# Fitting an antibody around a threonine on an Rrf2 regulator

Near the end of one helix in this target sits a threonine, just before the chain turns into a loop of glycines and polar residues. The protein is an Rrf2 family transcriptional regulator from a candidate division WOR-3 bacterium, and the binder is an antibody Fv. All structures and binding effects here are computed, not measured.

Target: MVKISQKTRYAVRALIRLSTYGNEGTTLKQISFKENIPLKFLEQIFSALVKAGILESKRGAEGGYRLKKDLSEITLYEVMKALREDVKLARCFDFVKKECPLAEYCSVESFWKELQNKITKIFEETTLGRK

Starting antibody: VH: QVQLVQSGAEVKKPGASVKVSCKASGYTRGTNLMHWVRQAPGQGLEWIGKIATSYGITHFNQKFEDRATLTVDRSTSTVYMELSSLRSEDTAVYYCAKESTKGIEYWGQGTTVTVSS VL: DIQMTQSPSSLSASVGDRVTITCRTSGNANRRIAWYQQKPGKAPKLLIYNADKLADAVPSRFSGSGSGTDYTLTISSLQPEDFATYYCQHSSSETYTFGGGTKVEIK

Folding the sequences together gives this model.
């Protein structure tokens, strides 16, 4: 079953909240309070999102974060990739495909691969913005 | 180029409500934040609140928090400001404005709301 | 919420004068200060953002400066079209506040 992790769900909520604060964004502490997300967990999430070019961190003691691009330009897929999460239906679709013990006997691999591609495309096309 | 066109002037009695519309055309990069600012005759600018139009999330000046409502109709690119329990001191020109990466850069023409018995 | 004290409330000046308007905040504004010009019957026009950055198509005779709690708008050589009311404005992440305004009148 395809499952969206708590980490991804927190990231999406935090990004939407951040978008409401305008050009200067806000602090992790304020997002943590408003969204009821543990601050330490949010720090890990936002660090990954900065590395991925989704967020920009602000310098100084009062620090904080702001979006580098509009919500309509942020896909669910790139958020998940930034958090090192995927939507693989089966273990044989991991980036290390040799781990599937039945690879040489799997007569329906193309059926599952086609389904996986459709699911991945949905995530690639889903933005956080409301059009 | 961004244009903001507001609904026409309103005359209301004390205790009534008013709903002012602001239709946006054109698009600029940046936040999707729309602001409402009013100016009473001979007075300065007073910030009422803002709405982030993607999900309709609002922030208000505490003075207006229990009387003001901001909404958005994304299908028509129109935001609305409703002010309830009107008093004579609510007589003002009401502006909608759009935030850019620089600040509150694009302003509507203003809507005069007159509250009198 | 940060309170804003803008001074003077009005001033009289002649064309060519150097005009200075100040805005004091009750707490550190972190240079989140903008300046607006408003003429009678018109919407405000953004002049300065982030304390010292000029908005598009704003003449270079306008400048902003300041940090902490003290901010200044300067018009280096007043022109006839500069007679207007000027507002400072602070933004936090949630709320926005305008100063009381400074009316610049012809002497």
């Amino acid at each position: 079953m395809v499952k969206i992790s708590q980490k991804t769900r927190y990231a999406v909520r935090a990004l939407i909240r951040l978008s409401t604060y305008g050009n200067e964004g806000t602090t992790l502490k304020q997002i943590s309070f408003k969204e009821n997300i543990p601050l330490k967990f949010l720090e890990q999430i936002f660090s990954a999102l900065v590395k991925a070019g989704i967020l920009e961190s602000k310098r100084g003691a009062e620090g904080g974060y702001r979006l580098k691009k509009d919500l309509s330009e942020i896909t669910l897929y790139e958020v998940m990739k930034a958090l090192r999460e995927d939507v693989k239906l089966a273990r044989c679709f991991d980036f290390v495909k040799k781990e599937c013990p039945l690879a040489e006997y799997c007569s329906v691999e193309s059926f599952w691969k086609e389904l996986q591609n459709k699911i991945t495309k949905i995530f690639e096309e889903t933005t956080l913005g409301r059009k | 180029q961004v244009q903001l066109v507001q609904s026409g002037a309103e005359v209301k009695k004390p205790g009534a409500s008013v709903k002012v519309s602001c239709k946006a055309s054109g698009y600029t990069r940046g936040t999707n934040l729309m602001h409402w600012v009013r100016q009473a005759p001979g007075q300065g600018l007073e910030w009422i609140g803002k709405i982030a139009t993607s999900y309709g999330i609002t922030h208000f000046n505490q003075k207006f928090e229990d009387r003001a409502t901001l909404t958005v109709d994304r299908s028509t690119s129109t935001v609305y400001m409703e002010l309830s329990s009107l008093r004579s001191e609510d007589t003002a020109v009401y502006y909608c404005a759009k935030e850019s990466t620089k600040g509150i850069e694009y302003w509507g023409q203003g809507t005069t709301v007159t509250v009198s018995s | 919420d940060i309170q804003m004290t803008q001074s003077p409330s009005s001033l009289s000046a002649s064309v060519g004068d150097r005009v200075t308007i100040t805005c004091r905040t009750s707490g550190n504004a972190n240079r989140r200060i903008a300046w607006y010009q408003q003429k009678p019957g018109k919407a405000p026009k953004l002049l300065i953002y982030n304390a010292d950055k000029l908005a598009d198509a704003v003449p270079s005779r306008f400048s902003g400066s300041g940090s902490g709690t003290d901010y200044t708008l300067t018009i280096s050589s007043l022109q006839p079209e500069d007679f207007a009311t000027y507002y400072c404005q602070h933004s936090s992440s949630e709320t926005y506040t305008f100063g009381g305004g400074t009316k610049v009148e012809i002497k």

Numbering runs sequentially along each chain. Antibody residues are labelled heavy or light, and unlabelled residues belong to the target.

The threonine is T20, and heavy L33, A52, I57 and H59 gather around it. Heavy CDR-H3 hydrogen-bonds to N23, heavy Y55 lies against I16, L71 and R130, and the light chain meets Y21, E24 and E62. Each mutant is made from the baseline, the best design so far.

## CDR-H2 between T20 and R130

Next to the baseline, heavy A52R + heavy Y55W + light R32K is predicted to bind far worse. Originally, heavy A52 rests against T20, heavy Y55 hydrogen-bonds to the L128 backbone, and light R32 lies along E24. The mutant has no reliable pose, so its contacts are unknown. Crowding is plausible, since both heavy-chain replacements add bulk.

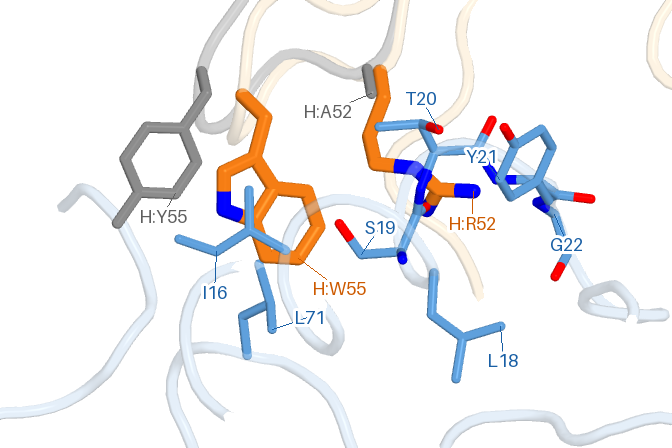
Heavy Y55W and A52R laid onto the earlier pose near I16, T20 and L71, with old side chains gray, new ones orange and target residues blue. Only one of the repeated predictions is pictured each time, with dashes for its possible hydrogen bonds; the discussion ignores those that don't recur across predictions.

With heavy R29H + S54D + S100T in place, the binder is predicted to outperform the baseline, and all three carry forward. Heavy S54 only grazes L71 and R130, whereas the aspartate sits against L71 and hydrogen-bonds to the R130 backbone. Heavy H29 brushes D70, heavy T100 keeps the main-chain bond to N23, and heavy T31 leaves G22. The aspartate is the likeliest contributor, though it is not tested alone.

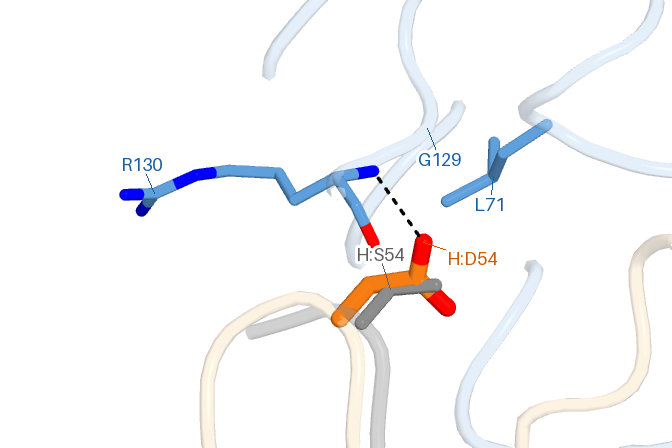
Heavy S54D beside L71, G129 and R130.

Once heavy A52L + heavy H59M + light S91D are in the sequence, predicted affinity is far lower, and no dependable pose emerges. In the baseline, heavy H59 touches T20 and Y21, and light S91 skims E24. Leucine may be too large beside T20, and aspartate could repel E24.

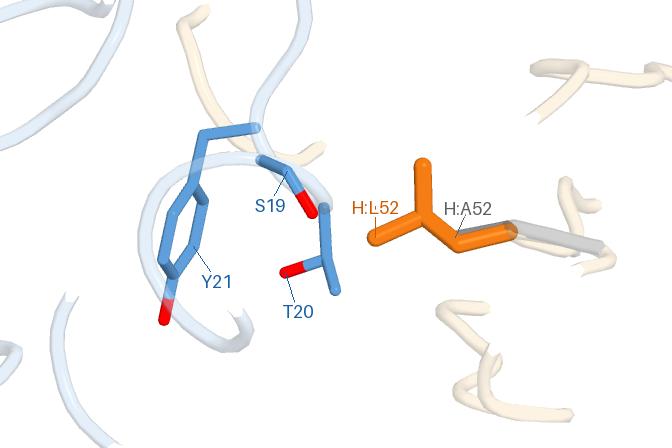
Heavy A52L laid onto the earlier pose beside S19, T20 and Y21.

Compared with the baseline, heavy G30A + heavy D54E + light S92T is expected to bind far worse, again with an uncertain pose. Heavy G30 and light S92 have little or no target contact to lose. Glutamate's extra carbon might spoil the bond heavy D54 makes to R130, or the CDR-H1 loop might need its flexible glycine.

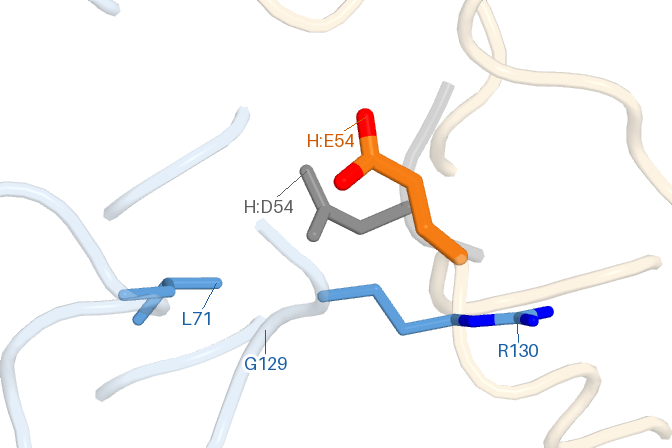
Heavy D54E near L71, G129 and R130.

## The D70 flank and the side of the helix

With heavy T53I + D54Y + T101R, the binder is predicted to beat the baseline, and this mutant takes its place. Heavy Y54 gives up the aspartate's bond to R130 but spreads across D70, L71, G129 and R130 and hydrogen-bonds to D70. A ring with a polar tip seems well suited to this mixed surface. Heavy R101 keeps the main-chain bond to N23 and adds one to the K68 backbone, while heavy N32 gains a bond to S19. Heavy position 53 stays clear of the target.

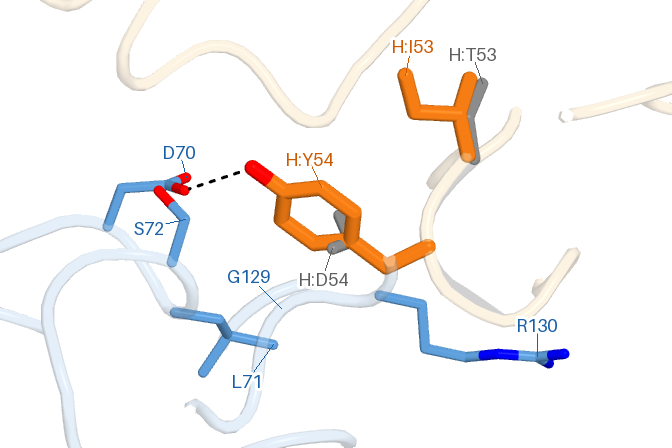
Heavy D54Y and T53I near D70, L71, G129 and R130.

Once heavy I57L + G103K are introduced, computed affinity falls steeply and the pose cannot be trusted. Heavy I57 normally leans on T20, and heavy G103 lies at the edge of N23. Moving the isoleucine's branch point could upset the fit, as could adding a long side chain to CDR-H3.

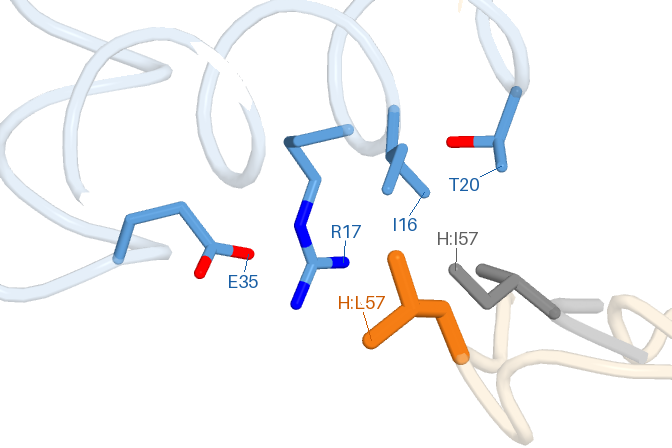
Heavy I57L near I16, R17, T20 and E35.

Against the baseline, heavy A52Q + Y54W + H59F is predicted to bind far worse. Yet heavy Q52 still touches T20 and bonds to S19, heavy W54 still bonds to D70, and heavy F59 still meets T20 and Y21. The losses lie elsewhere: heavy N32 releases S19, and framework residue heavy R74 releases K131. Heavy R101 also nears the like-charged R66. The larger side chains may disturb their neighbours, but the contacts explain the drop only partly.

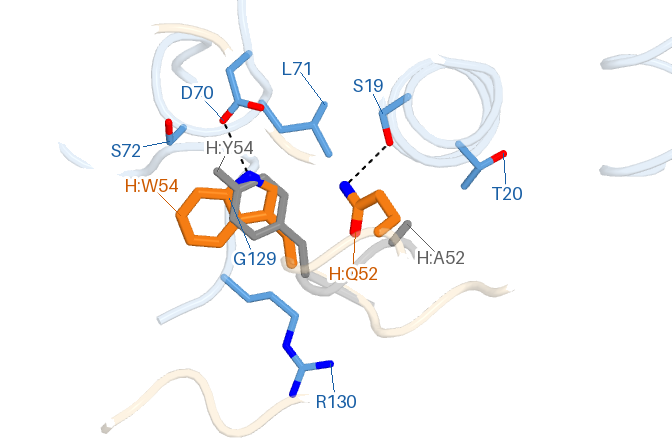
Heavy Y54W and A52Q with S19, T20, D70, L71 and R130.

With heavy L33V + heavy Y54Q + light R32Q in place, the binder is expected to fall far short of the baseline. The shorter heavy V33 no longer reaches T20. Heavy Q54 bonds to D70 and the R130 backbone but leaves L71. Light Q32 trades a salt bridge with E24 for hydrogen bonds to E24 and K58. Heavy N32 and K50 also lose their bonds to S19 and T20. The new polar contacts apparently cannot make up for all this.

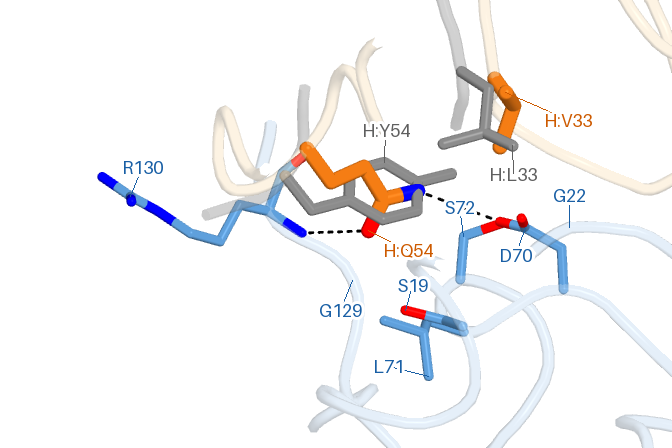
Heavy Y54Q and L33V with S19, G22, D70, L71 and R130.

## From Y21 to N23, and across to G129

Once heavy T58P + light Y96H are in the sequence, predicted affinity is higher, and both join the baseline. Neither new residue holds a steady target contact, and light Y96 only brushed G22. Their neighbours rearrange, however. Heavy H59 gains a hydrogen bond to T20, heavy K50 moves its bond from the T20 backbone to that of Y21, and heavy L33 shifts from T20 to G22. The benefit is probably indirect, perhaps from proline stiffening CDR-H2 or histidine freeing space.

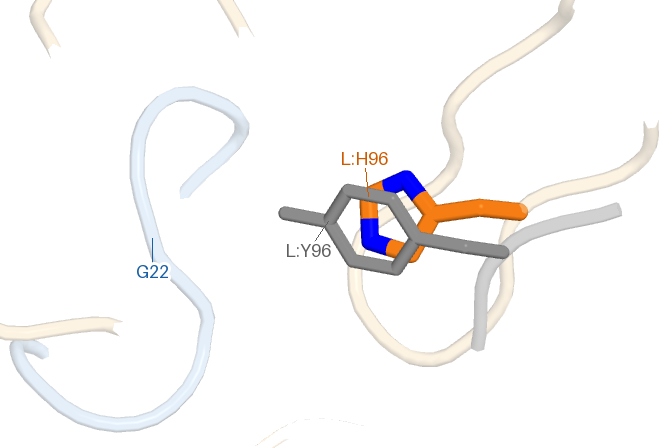
Light Y96H near G22.

Next to that baseline, heavy Y54R + light S92V + light E94K is predicted to bind far worse. Heavy R54 forms a salt bridge with D70 but gives up the tyrosine's contact with L71. Light K94 stays against Y21 and loses the glutamate's bond to Q30, while light V92 remains peripheral. A new salt bridge evidently does not guarantee a better prediction.

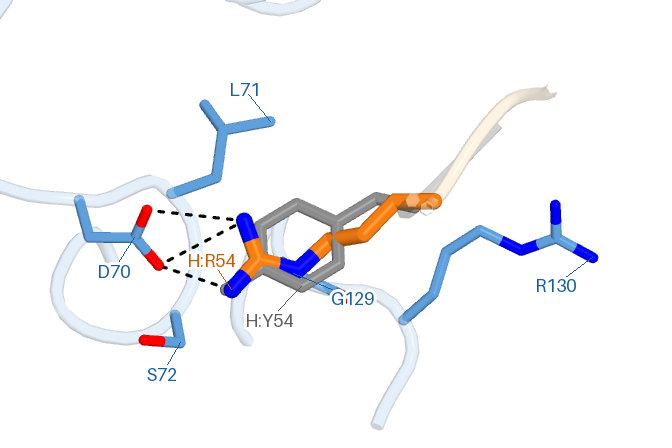
Heavy Y54R among D70, L71, G129 and R130.

With heavy N32H + K50L + Y54S, the binder is predicted to trail the baseline badly. Leucine cannot replace the hydrogen bond from heavy K50 to the Y21 backbone, and serine only skims G129 and R130, leaving D70 and L71 behind. Heavy position 32 is marginal before and after. Light S93 also slips off Y21, so the interface thins in several places.

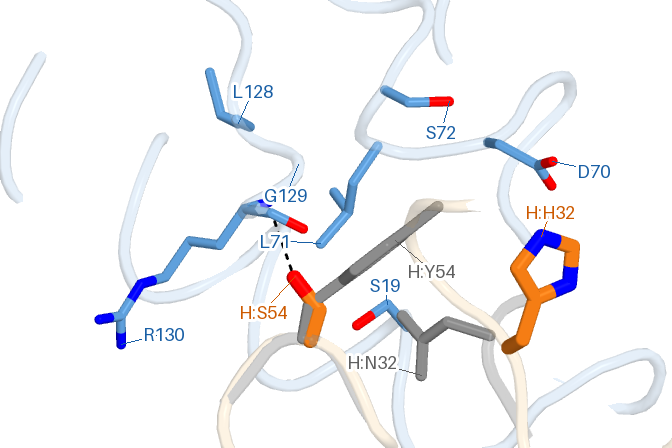
Heavy Y54S and N32H near S19, D70, L71 and R130.

Once heavy G30E + K50Q + E99L are present, expected affinity is far lower. Heavy E99 hydrogen-bonds to both the side chain and backbone of N23, which leucine's hydrocarbon side chain cannot do. Heavy Q50 bonds to the T20 backbone instead of Y21, and heavy E30 finds no steady partner. Even the unchanged heavy Y54 loses D70 and L71.

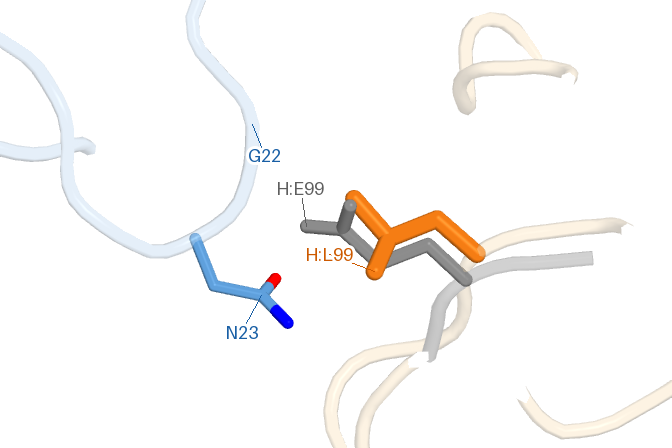
Heavy E99L beside G22 and N23.

Relative to the baseline, heavy L33F + A52L + I57V is predicted to bind far worse and has no credible pose. All three positions sit against T20 or G22. Every larger residue tried at heavy 52 comes with a large drop, which suggests a tight space, although other replacements always accompany it.

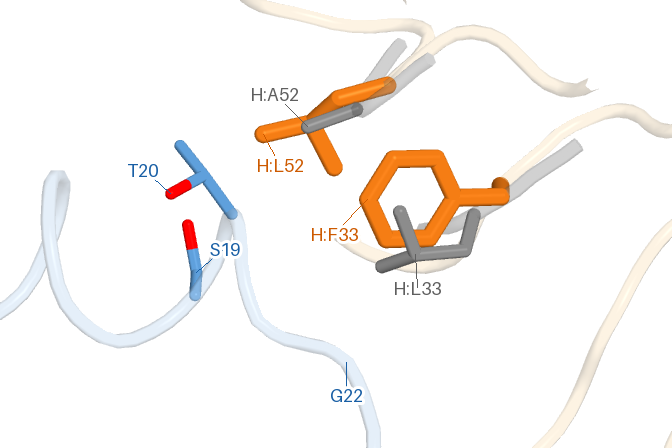
Heavy L33F and A52L around S19, T20 and G22.

## The E24–E62 patch and the aromatic contacts

With heavy R101Q + light N30Y + light R32H in place, the binder is expected to underperform the baseline by a wide margin. Light Y30 settles against E62 and light H32 hydrogen-bonds to it, but the arginine's salt bridges to E24 and E62 disappear. Heavy Q101 loses the bonds to N23 and K68, and heavy Y54 lets go of D70 and L71. A mostly neutral histidine is probably a poor substitute between two acids.

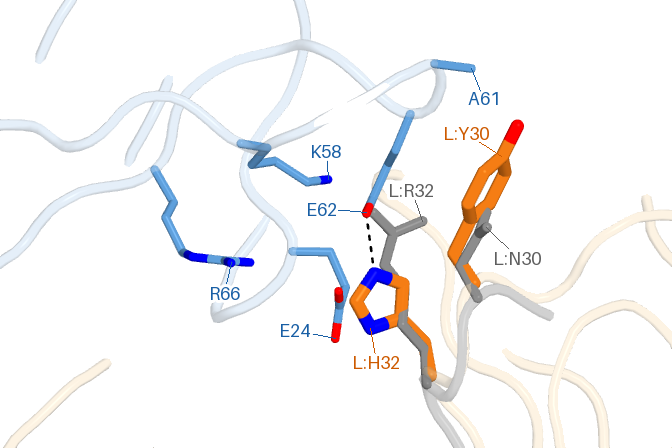
Light R32H and N30Y near E24, K58 and E62.

Once heavy Y55N + light E94D are in the sequence, predicted affinity is much lower. Heavy N55 loses the tyrosine's bond to the L128 backbone and its contact with R130, and merely brushes I16 and T20. Light D94 keeps Y21 but misses Q30, and heavy H59 loosens against T20. Both replacements look too short for their partners.

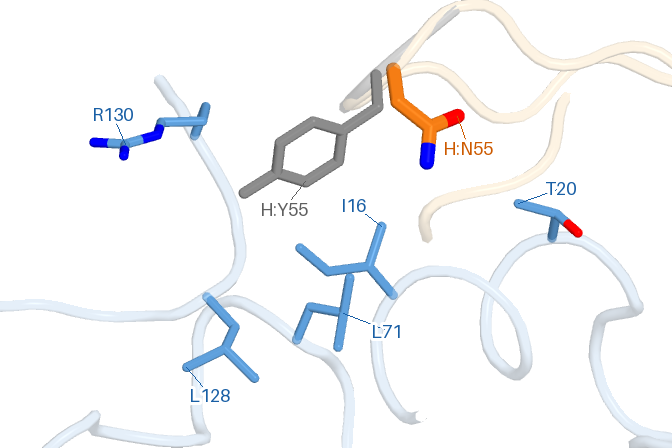
Heavy Y55N among I16, T20, L128 and R130.

Beside the baseline, heavy H29N + N32M + H59Y is predicted to bind far worse. Heavy positions 29 and 32 have only faint contacts to begin with. Heavy Y59 keeps T20 and Y21 and adds a bond to R17, but the pose shifts, separating heavy K50 from Y21, heavy L33 from G22 and heavy Y54 from L71. The longer side chain may gain locally at the expense of the overall fit.

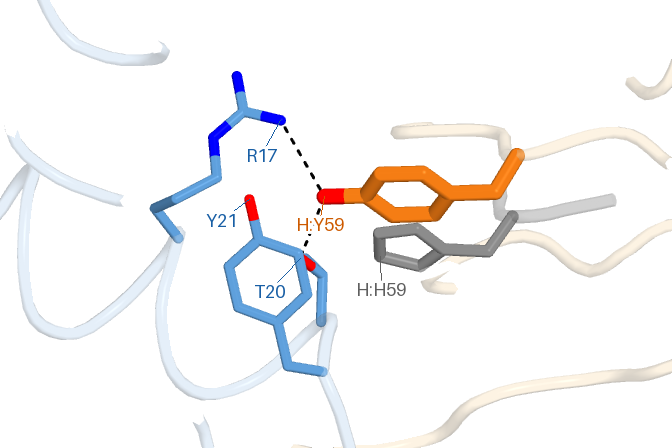
Heavy H59Y with R17, T20 and Y21.

With heavy T31I + heavy Y54F + light R32Y, the binder is predicted to do far worse than the baseline. Heavy I31 gains contact with G22 and N23. However, heavy F54, lacking the hydroxyl, loses D70 and L71, and light Y32 touches E24 and K58 without forming salt bridges. Heavy E99 also approaches the like-charged E24. The lost polar anchors likely outweigh the added nonpolar contact.

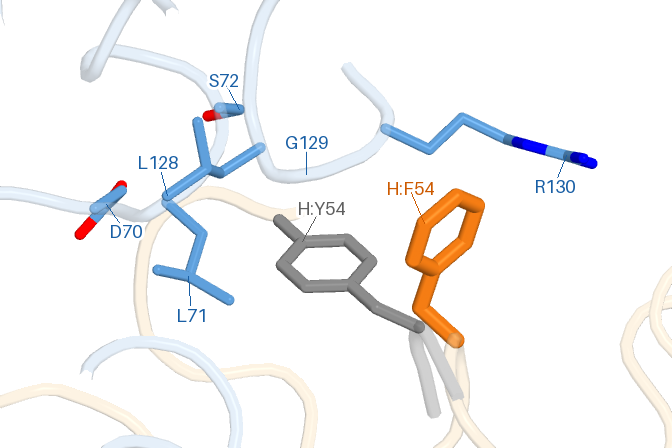
Heavy Y54F near D70, L71, G129 and R130.

## The whole interface

The best design carries heavy R29H + T53I + S54Y + T58P + S100T + T101R and light Y96H. It is predicted to bind far better than the starting antibody, with a confidently modelled interface.

Final antibody: VH: QVQLVQSGAEVKKPGASVKVSCKASGYTHGTNLMHWVRQAPGQGLEWIGKIAIYYGIPHFNQKFEDRATLTVDRSTSTVYMELSSLRSEDTAVYYCAKETRKGIEYWGQGTTVTVSS VL: DIQMTQSPSSLSASVGDRVTITCRTSGNANRRIAWYQQKPGKAPKLLIYNADKLADAVPSRFSGSGSGTDYTLTISSLQPEDFATYYCQHSSSETHTFGGGTKVEIK

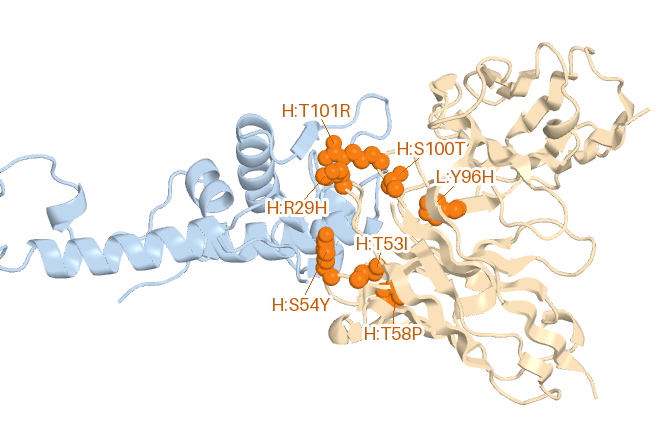
The final complex, with the target pale blue, the binder pale orange and side chains that differ from the start as orange spheres.

Every mutant combines replacements, so preferences at single positions are inferences. Around T20 and G22, the predictions favor a snug fit from alanine at heavy 52, isoleucine at heavy 57, leucine at heavy 33 and a hydrogen-bonding histidine at heavy 59. Toward D70 and the target's C-terminus, they favor tyrosines at heavy 54 and 55, which offer both a broad ring and a hydroxyl. Heavy R74 backs these up along R130 and K131.

The polar contacts call for side chains with enough reach: heavy K50 for the Y21 backbone, heavy E99 for N23, heavy R101 for the K68 backbone and light E94 for Q30. The acidic E24 and E62 suit arginine at light 32. The predictions argue against adding bulk beside T20, shortening or neutralizing these polar anchors, and accepting a new local contact that unseats the rest of the interface.